Reshaping an antibody interface against Hsp15

An arginine sits in a loop at the middle of this site, with antibody glutamates meeting its charge and tyrosines lying against it. It belongs to our target, the ribosome-associated heat shock protein Hsp15 from Sphingorhabdus. Every structure and outcome we discuss comes from a predictive model, so real binding may differ.

The target sequence is: MRIDKLLFFLRLAKSRSLALSWAEAGHIRLNGRRIEKGSAAVRIGDIITMPLGDAVLTLKLLSVPVRRGPASEAQLFYQRID

Our starting binder is an antibody Fv: VH: QVQLQESGPGLVKPSETLSLTCTVSGGSISSINYYWGWIRQPPGKGLEWIGSIYYTGTAEYNPSLKSRVTISVDTSKNQFSLKMNSMTAADTAVYYCARLRYLASGGDPLALHEFFDYWGQGTLVTVSS VL: QSALTQPPSVSGAPGQRVAISCTGSSANIGGGFGVHWYQQLPRTAPKLLIYGNNKRPSGVPDRFSGSQSGTSASLVITGLQPEDEADYFCQSLDKSLDSLVFGTGTKVTVL

In silico complex, binder last:
């Protein structure tokens, strides 16, 4: 799944275009590697490190969402690692 | 407190391979939140990032050095290592290992900062014919 | 050419204020990657002095302060002490070089 679509579905970004801009700015790491494309492929078990507000969010993807559901549903797809 | 210590030979012949190891103590190298870096400093000169490695084995390298550098990690020994091929006199430097941390920059725009919070004491490597 | 440029040296008498500039670009400081500063005392390893533009680690005196504006940053030392005589390096990430980059370094001399 594309990282920009994933961040939108997980409700970590309010829009897909915002998620795309975050990825292109170069501030997201996927499995320890800095990415610069919203098309970067994300799989189950992948680790994403990114800024969110004043915090560093590190998460492990547990399953791939098929839609942008409510916040309670979105949180089931990943494990936060602080 | 986390401590880093470089070890390896202080003298390398031209065209040979440098091999250095950094031993991490007082903390685990297998931390999801840290990278482990190599930096060098020629005598009387500035600092140059060589590369960094994540505990999973994913490494990033300074593109100017990438063709001759390999960084590796051994989580069972709590160590990471540097190999640099084809050494020349220009590679004479103090070599440091260091821990890389993240910081989220609050506000607009959102950003991730990366910096080195703990450094080893350094080891001088001389390339001599 | 270095991605981050610093003056080679600055000097001041004890008690005075000195400032060290770090000049970058939109690919590094201006891209939101921040500026971090290291102090290197003679014959020692660098030590983290300032991170995240303006934050001090525990144990760093408040006479050290950092700021960032646009593509540039500054380290200010007030109340200059003899023990502040050292080399100072800024550091950022450069997106276009895909590298962590250090400034050219500034020697601070206490008169």
């Amino acid at each position: 799944m594309r990282i920009d679509k994933l961040l939108f579905f997980l409700r970590l970004a309010k829009s897909r275009s915002l998620a795309l801009s975050w990825a292109e700015a170069g501030h997201i790491r996927l499995n320890g590697r800095r990415i610069e494309k919203g098309s970067a492929a994300v799989r189950i078990g992948d680790i994403i490190t990114m800024p969110l507000g004043d915090a560093v969010l590190t998460l492990k993807l547990l399953s791939v969402p098929v839609r942008r559901g409510p916040a309670s549903e979105a949180q089931l797809f990943y494990q936060r690692i602080d | 407190q986390v401590q880093l210590q470089e070890s390896g030979p202080g003298l390398v012949k031209p065209s040979e391979t440098l091999s250095l190891t950094c031993t991490v103590s007082g903390g685990s190298i297998s931390s999801i939140n840290y990278y482990w870096g190599w930096i060098r400093q020629p005598p009387g000169k500035g600092l140059e990032w060589i590369g960094s490695i994540y505990y999973t084995g994913t490494a990033e390298y300074n593109p100017s050095l990438k063709s001759r550098v390999t960084i590796s990690v051994d989580t069972s020994k709590n160590q990471f290592s540097l190999k640099m091929n084809s050494m020349t006199a220009a590679d004479t430097a103090v070599y440091y290992c260091a821990r890389l941390r993240y910081l989220a920059s609050g506000g607009d725009p959102l950003a991730l900062h990366e910096f080195f919070d703990y450094w080893g004491q350094g080891t001088l490597v001389t390339v001599s014919s | 050419q270095s991605a981050l440029t610093q003056p080679p040296s600055v000097s001041g008498a004890p008690g005075q204020r000195v400032a060290i500039s770090c000049t970058g670009s939109s690919a590094n400081i201006g891209g939101g990657f921040g500026v971090h500063w290291y102090q290197q005392l003679p014959r020692t390893a660098p030590k983290l002095l300032i991170y995240g533009n303006n934050k001090r680690p525990s144990g760093v005196p408040d006479r050290f302060s950092g700021s960032q504006s646009g593509t540039s940053a500054s380290l200010v030392i007030t109340g200059l002490q003899p023990e502040d005589e050292a080399d100072y390096f800024c550091q950022s990430l450069d997106k276009s070089l895909d590298s962590l980059v250090f400034g050219t370094g500034t020697k601070v001399t206490v008169l």

Numbering runs sequentially along each chain, with no antibody scheme. That arginine is target R29, and its glutamate partners are heavy-chain E60 and E114. The third heavy-chain loop, CDR-H3, covers target H27, P51 and V56, while the light chain reaches target G26, H27 and R34. Each trial modifies the best design so far, which we call the reference.

We begin with light-chain L93W, and the calculation rates it about level with the reference. In CDR-L3, tryptophan rests against target R34 as leucine does. R34 trades its salt bridge with light-chain D98 for one with heavy-chain E114, and heavy-chain Y102 loses its hydrogen bond to target R29. A larger nonpolar group seems to fit without helping, so we keep leucine.

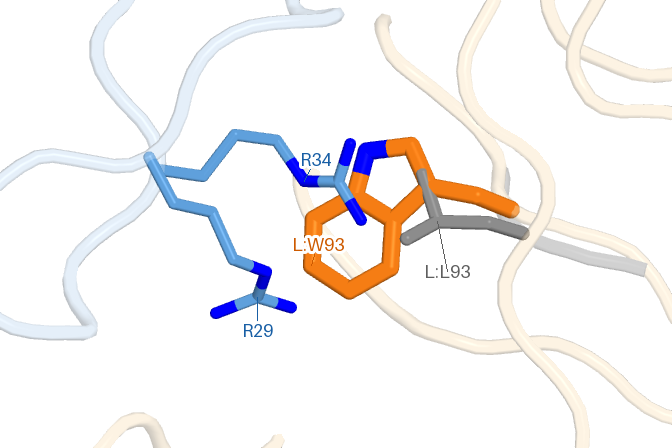
Light-chain L93W is shown with the old side chain in gray, the new one in orange, and target R29 and R34 in blue. Throughout, dashed lines are the polar contacts of just the one model drawn; the text follows the consensus of the predictions, so the two can differ.

The second trial pairs heavy-chain I32M with heavy-chain L112Q, and it underperforms badly in silico. In the reference, I32 in CDR-H1 touches target I47, T58 and I81. L112 in CDR-H3 lies against target H27, P51 and V56, with its backbone hydrogen-bonded to H27. The model cannot place the variant reliably. A polar amide may suit that largely nonpolar patch poorly, but we cannot separate the two substitutions.

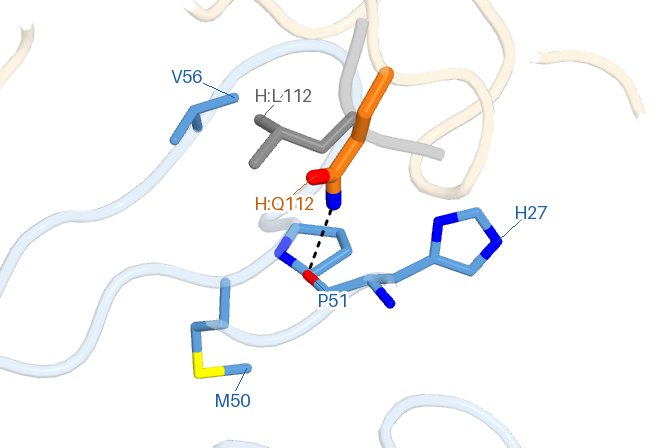
Heavy-chain L112Q is shown with target H27, M50, P51 and V56.

Next comes light-chain F33N, which is expected to be a much weaker binder. The phenylalanine in CDR-L1 covers target G26 and H27, and with asparagine no dependable complex emerges. A small polar side chain probably cannot replace a broad ring lying over glycine and histidine.

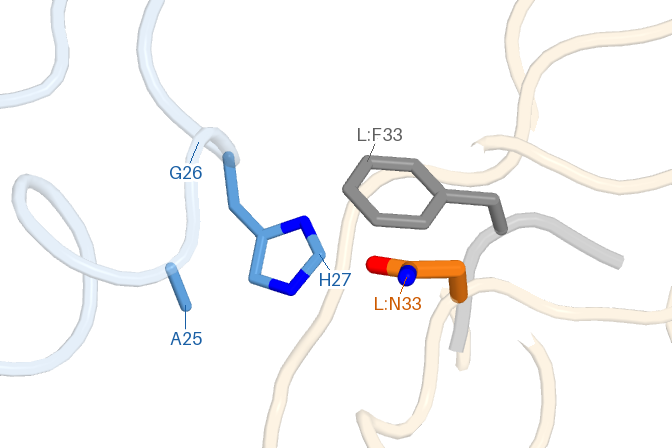
Light-chain F33N appears beside target A25, G26 and H27.

Heavy-chain I32V outperforms the reference in silico. Valine, shorter by a carbon, keeps the contacts with target T58 and I81 and gives up target I47. The smaller branched side chain may sit more comfortably, though the contacts alone do not explain the gain. We carry V32 forward.

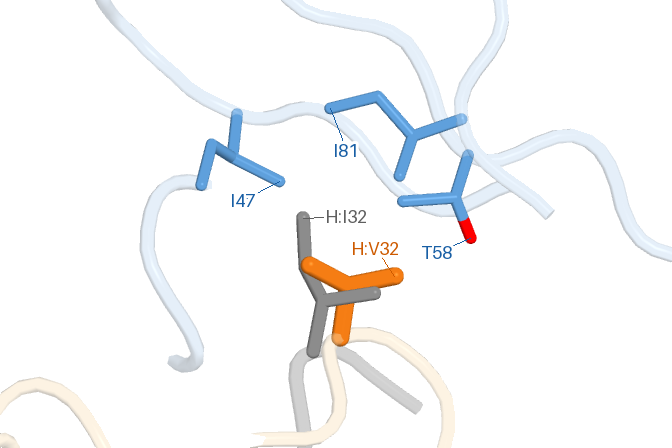
Heavy-chain I32V is shown with target I47, T58 and I81.

With heavy-chain Y54F, the score is essentially unchanged. Either ring in CDR-H2 lies against target N31 and G32, suggesting that the hydroxyl contributes little. Elsewhere, heavy-chain N33 loses its hydrogen bond to target T58. The reference keeps its tyrosine.

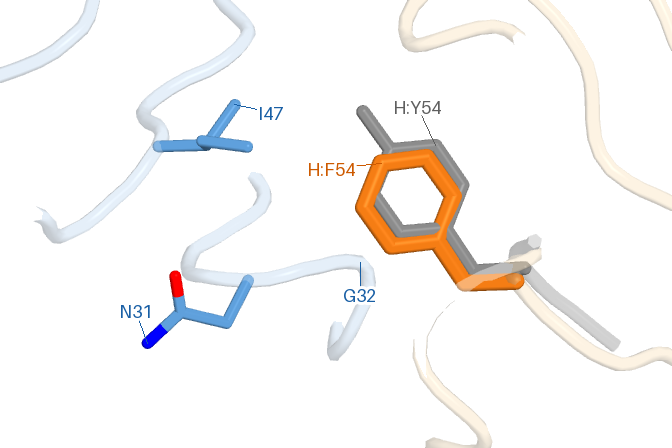
Heavy-chain Y54F appears with target N31, G32 and I47.

Now take light-chain L93Q, which is strongly disfavored by the calculation. Leucine leans on target R34, whereas the glutamine variant has no trustworthy placement. Since tryptophan is tolerated, this position may need nonpolar surface to set against the arginine's long side chain.

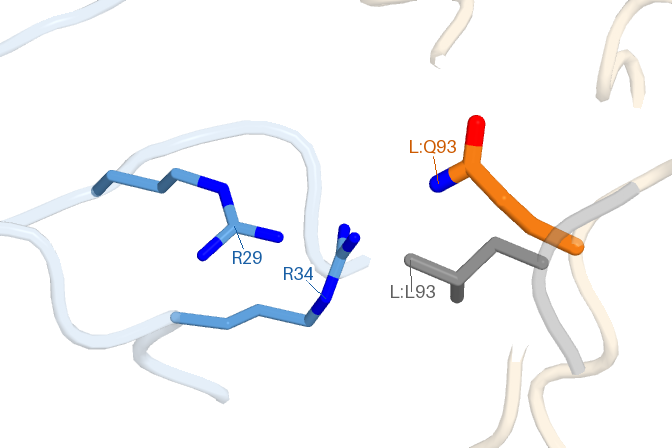
Light-chain L93Q is shown with target R29 and R34.

Light-chain G31P is far inferior by the score. This CDR-L1 glycine hydrogen-bonds through its backbone to target H27, and with proline the binding arrangement becomes uncertain. Proline restricts backbone angles and has no amide hydrogen, so it may prevent the loop shape that presents this bond.

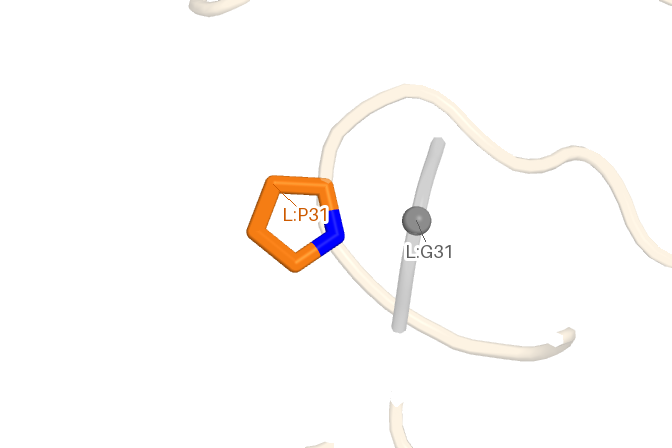
Light-chain G31P is laid onto the earlier design's pose, with no target residue close enough to draw.

The eighth trial, heavy-chain Y35E, performs about as well as the reference in silico. The CDR-H1 tyrosine contacts target R29 and G32 and hydrogen-bonds to the G32 backbone. Glutamate replaces all this with a salt bridge to R29, while heavy-chain E60 gains contact with target R33. Charge pairing appears to compensate for the lost ring and no more, so Y35 stays.

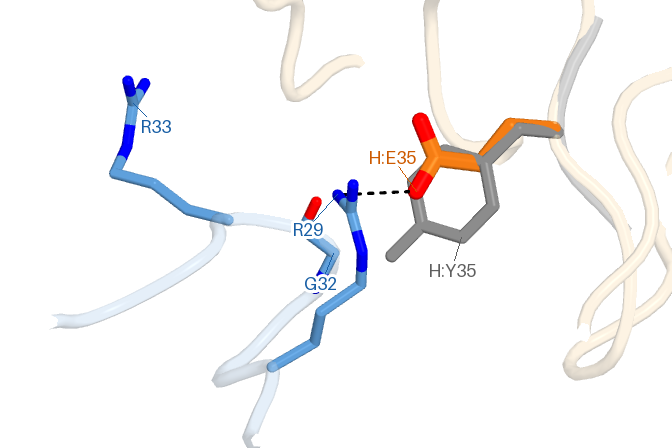
Heavy-chain Y35E appears with target R29, G32 and R33.

For light-chain L93T, we expect a much weaker binder. Leucine's contact with target R34 gives way to a complex the model cannot settle. Threonine is short, polar and branched near the backbone. Taken with glutamine and tryptophan, it suggests that this position needs a sizeable hydrophobic side chain.

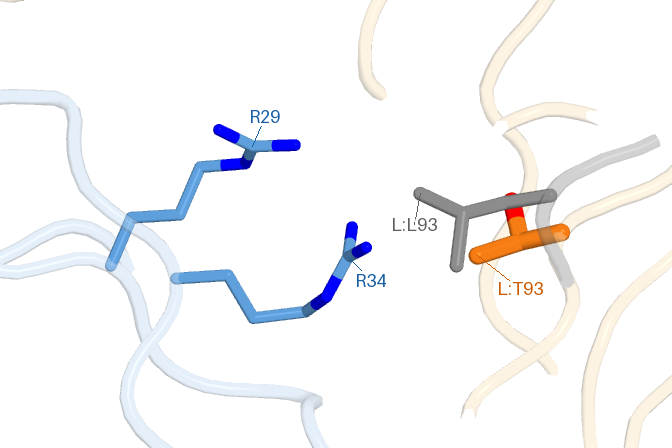
Light-chain L93T is shown with target R29 and R34.

Combining heavy-chain Y54F and heavy-chain G106R gives a design that the calculation disfavors. F54 keeps target N31 and G32 and adds I47, and heavy-chain T58 comes against target N31. In CDR-H3, G106 only grazes target G53 and D54, whereas arginine forms a salt bridge with D54. Because Y54F alone is neutral, suspicion falls on the arginine or the combination. The added contacts do not explain the decline.

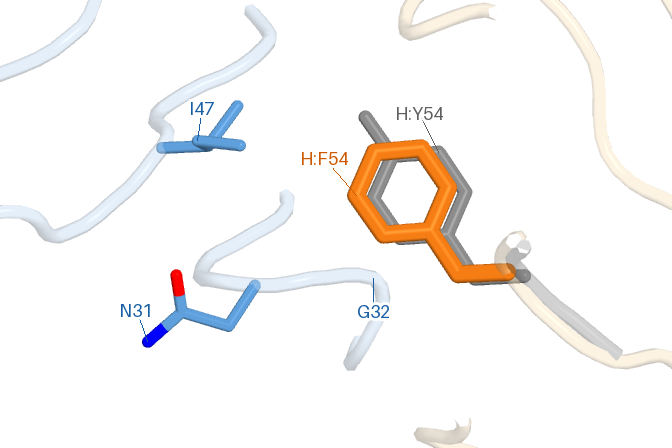
Heavy-chain Y54F is shown with target N31, G32 and I47.

Heavy-chain L112W underperforms by a wide margin in silico. Leucine fits against target H27, P51 and V56 while its backbone bonds to H27, and the tryptophan variant yields no credible pose. Hydrophobic character alone seems insufficient here, and the indole is probably too large for the space.

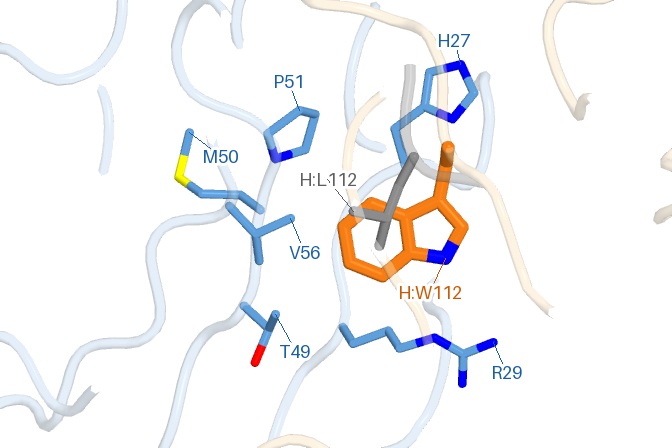
Heavy-chain L112W appears among target H27, R29, T49, M50, P51 and V56.

The twelfth trial joins heavy-chain E114D to light-chain G31Y, and the calculation strongly disfavors it. The original residues supply a salt bridge to target R29 and a backbone hydrogen bond to target H27, respectively. The variant's contacts are too uncertain to read. Aspartate may fall short of the arginine, or tyrosine may distort the light-chain loop, but neither is tested alone.

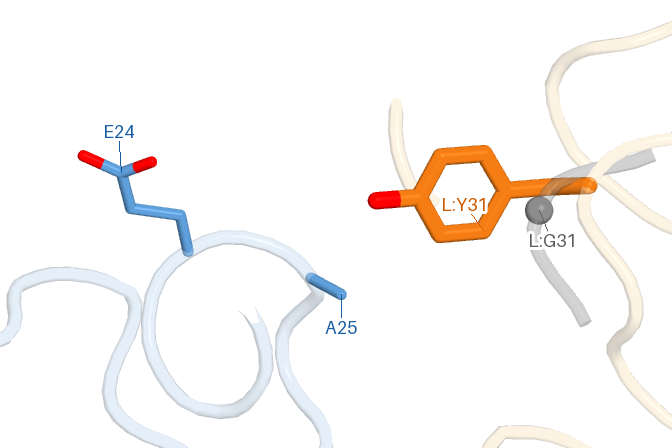
Light-chain G31Y is shown with target E24 and A25.

Light-chain F33L is inferior by the score. Where phenylalanine covers target G26 and H27, leucine finds no consistent contact. Heavy-chain L112 also loses its packing and backbone bond with H27, which bonds to the backbone of heavy-chain L110 instead. Leucine costs less than asparagine does, so nonpolar character may help, but the flat ring seems to organize this region.

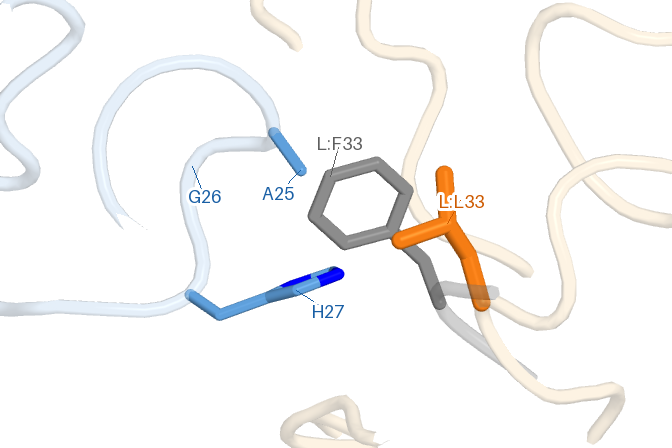
Light-chain F33L appears beside target A25, G26 and H27.

With light-chain D98S, the design is expected to be a stronger binder. The CDR-L3 aspartate forms a salt bridge with target R34, while serine merely brushes target R34 and E36. The hydrogen bond from heavy-chain N33 to target T58 goes too. In the starting complex, D98 lies close to the like-charged E36, so relief of repulsion may outweigh these losses. S98 joins V32 in the reference.

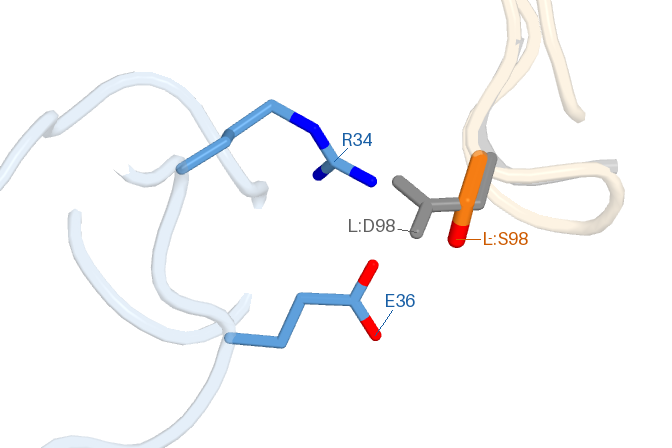
Light-chain D98S is shown with target R34 and E36.

Heavy-chain L110P and A111G, made together, are favored by the calculation. L110 touches target W22, P51 and G53, and proline retains only P51. A111 rests on target H27, while glycine just skims H27 and P51. With contact reduced, the benefit may come from a proline and glycine pair suiting the bend of CDR-H3. We cannot credit either separately, and both enter the reference.

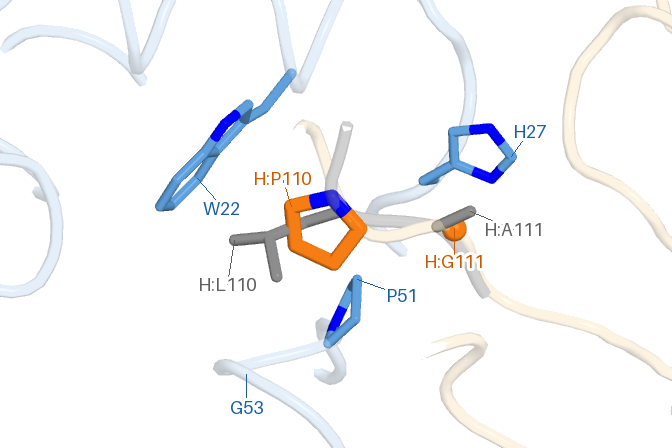
Heavy-chain L110P and A111G appear with target W22, H27, P51 and G53.

Heavy-chain G106K is neither favored nor disfavored. Glycine sits at the fringe of target G53 and D54, and lysine lies against D54 without forming a salt bridge. Reaching this aspartate with a positive side chain again appears to buy nothing, and we retain glycine.

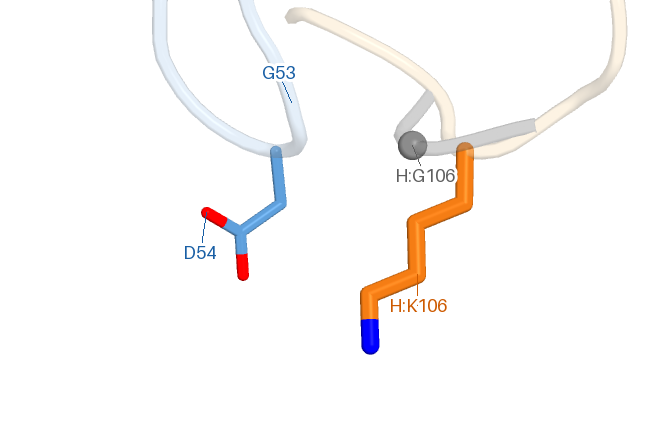
Heavy-chain G106K is shown with target G53 and D54.

Heavy-chain Y102W with heavy-chain G106A comes out about even by the score. In CDR-H3, Y102 contacts target R29, T49 and V56, and tryptophan keeps R29 and T49. Alanine settles against target D54, which glycine hardly reaches. Meanwhile, heavy-chain Y35 loses both the packing and the hydrogen bond it has with R29 in the current reference. Gains and losses may cancel, and neither substitution is kept.

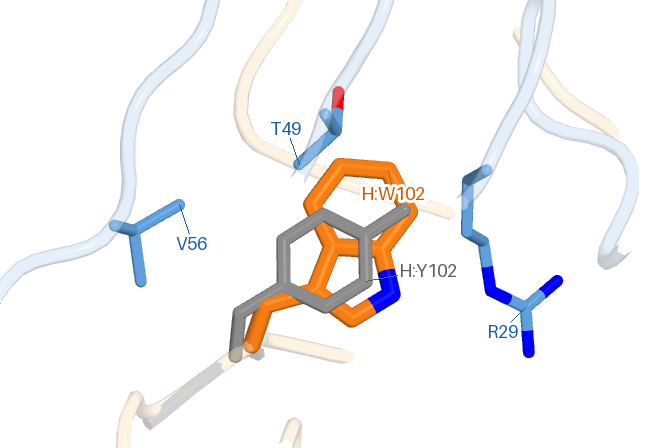
Heavy-chain Y102W appears with target R29, T49 and V56.

Heavy-chain Y102V is superior by the score. Unlike tyrosine, valine leaves target R29 alone and scarcely reaches target T49 and V56. Heavy-chain N33 regains its hydrogen bond to target T58, and heavy-chain E60 meets target R33. Heavy-chain Y35 loses its hydrogen bonds to target R29 and the G32 backbone, and heavy-chain A104 leaves target P51. Removing bulk may let neighboring loops settle, though these mixed changes give no clear explanation. We keep V102.

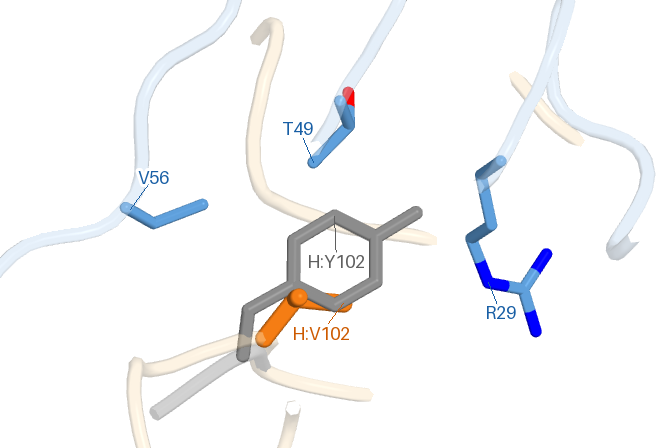
Heavy-chain Y102V is shown with target R29, T49 and V56.

The best design overall therefore carries heavy-chain I32V, Y102V, L110P and A111G, together with light-chain D98S. It far outperforms the starting antibody in silico, and its interface is predicted with confidence.

Its sequence is: VH: QVQLQESGPGLVKPSETLSLTCTVSGGSISSVNYYWGWIRQPPGKGLEWIGSIYYTGTAEYNPSLKSRVTISVDTSKNQFSLKMNSMTAADTAVYYCARLRVLASGGDPPGLHEFFDYWGQGTLVTVSS VL: QSALTQPPSVSGAPGQRVAISCTGSSANIGGGFGVHWYQQLPRTAPKLLIYGNNKRPSGVPDRFSGSQSGTSASLVITGLQPEDEADYFCQSLDKSLSSLVFGTGTKVTVL

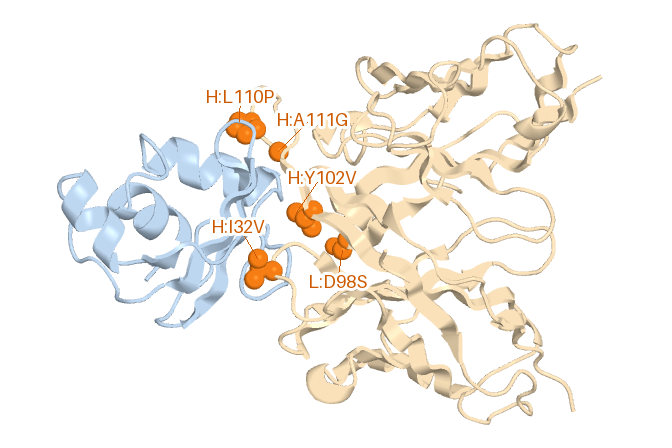
The whole final complex shows the target in pale blue, the binder in pale orange, and the side chains that differ from the start as orange spheres.

So what does this target want from a binder? Around target G26, H27 and P51, the predictions favor a close fit: an aromatic ring at light-chain 33, glycine at light-chain 31 with its backbone bond, and a leucine-sized hydrophobe at heavy-chain 112. Against target R34, they favor a substantial nonpolar side chain at light-chain 93. Target R29 remains paired with heavy-chain E60 and E114, although neither is tested alone. Nearby, heavy-chain 35 accepts tyrosine or glutamate, and heavy-chain 54 accepts tyrosine or phenylalanine.

Elsewhere the predictions favor smaller residues: valine at heavy-chain 32 and 102, proline and glycine together at heavy-chain 110 and 111, and neutral serine at light-chain 98 near target E36. They argue against polar replacements at light-chain 93, losing the ring at light-chain 33, proline at light-chain 31 and a bulky ring at heavy-chain 112. They also give no reward for reaching from heavy-chain 106 toward target D54, even when a salt bridge forms.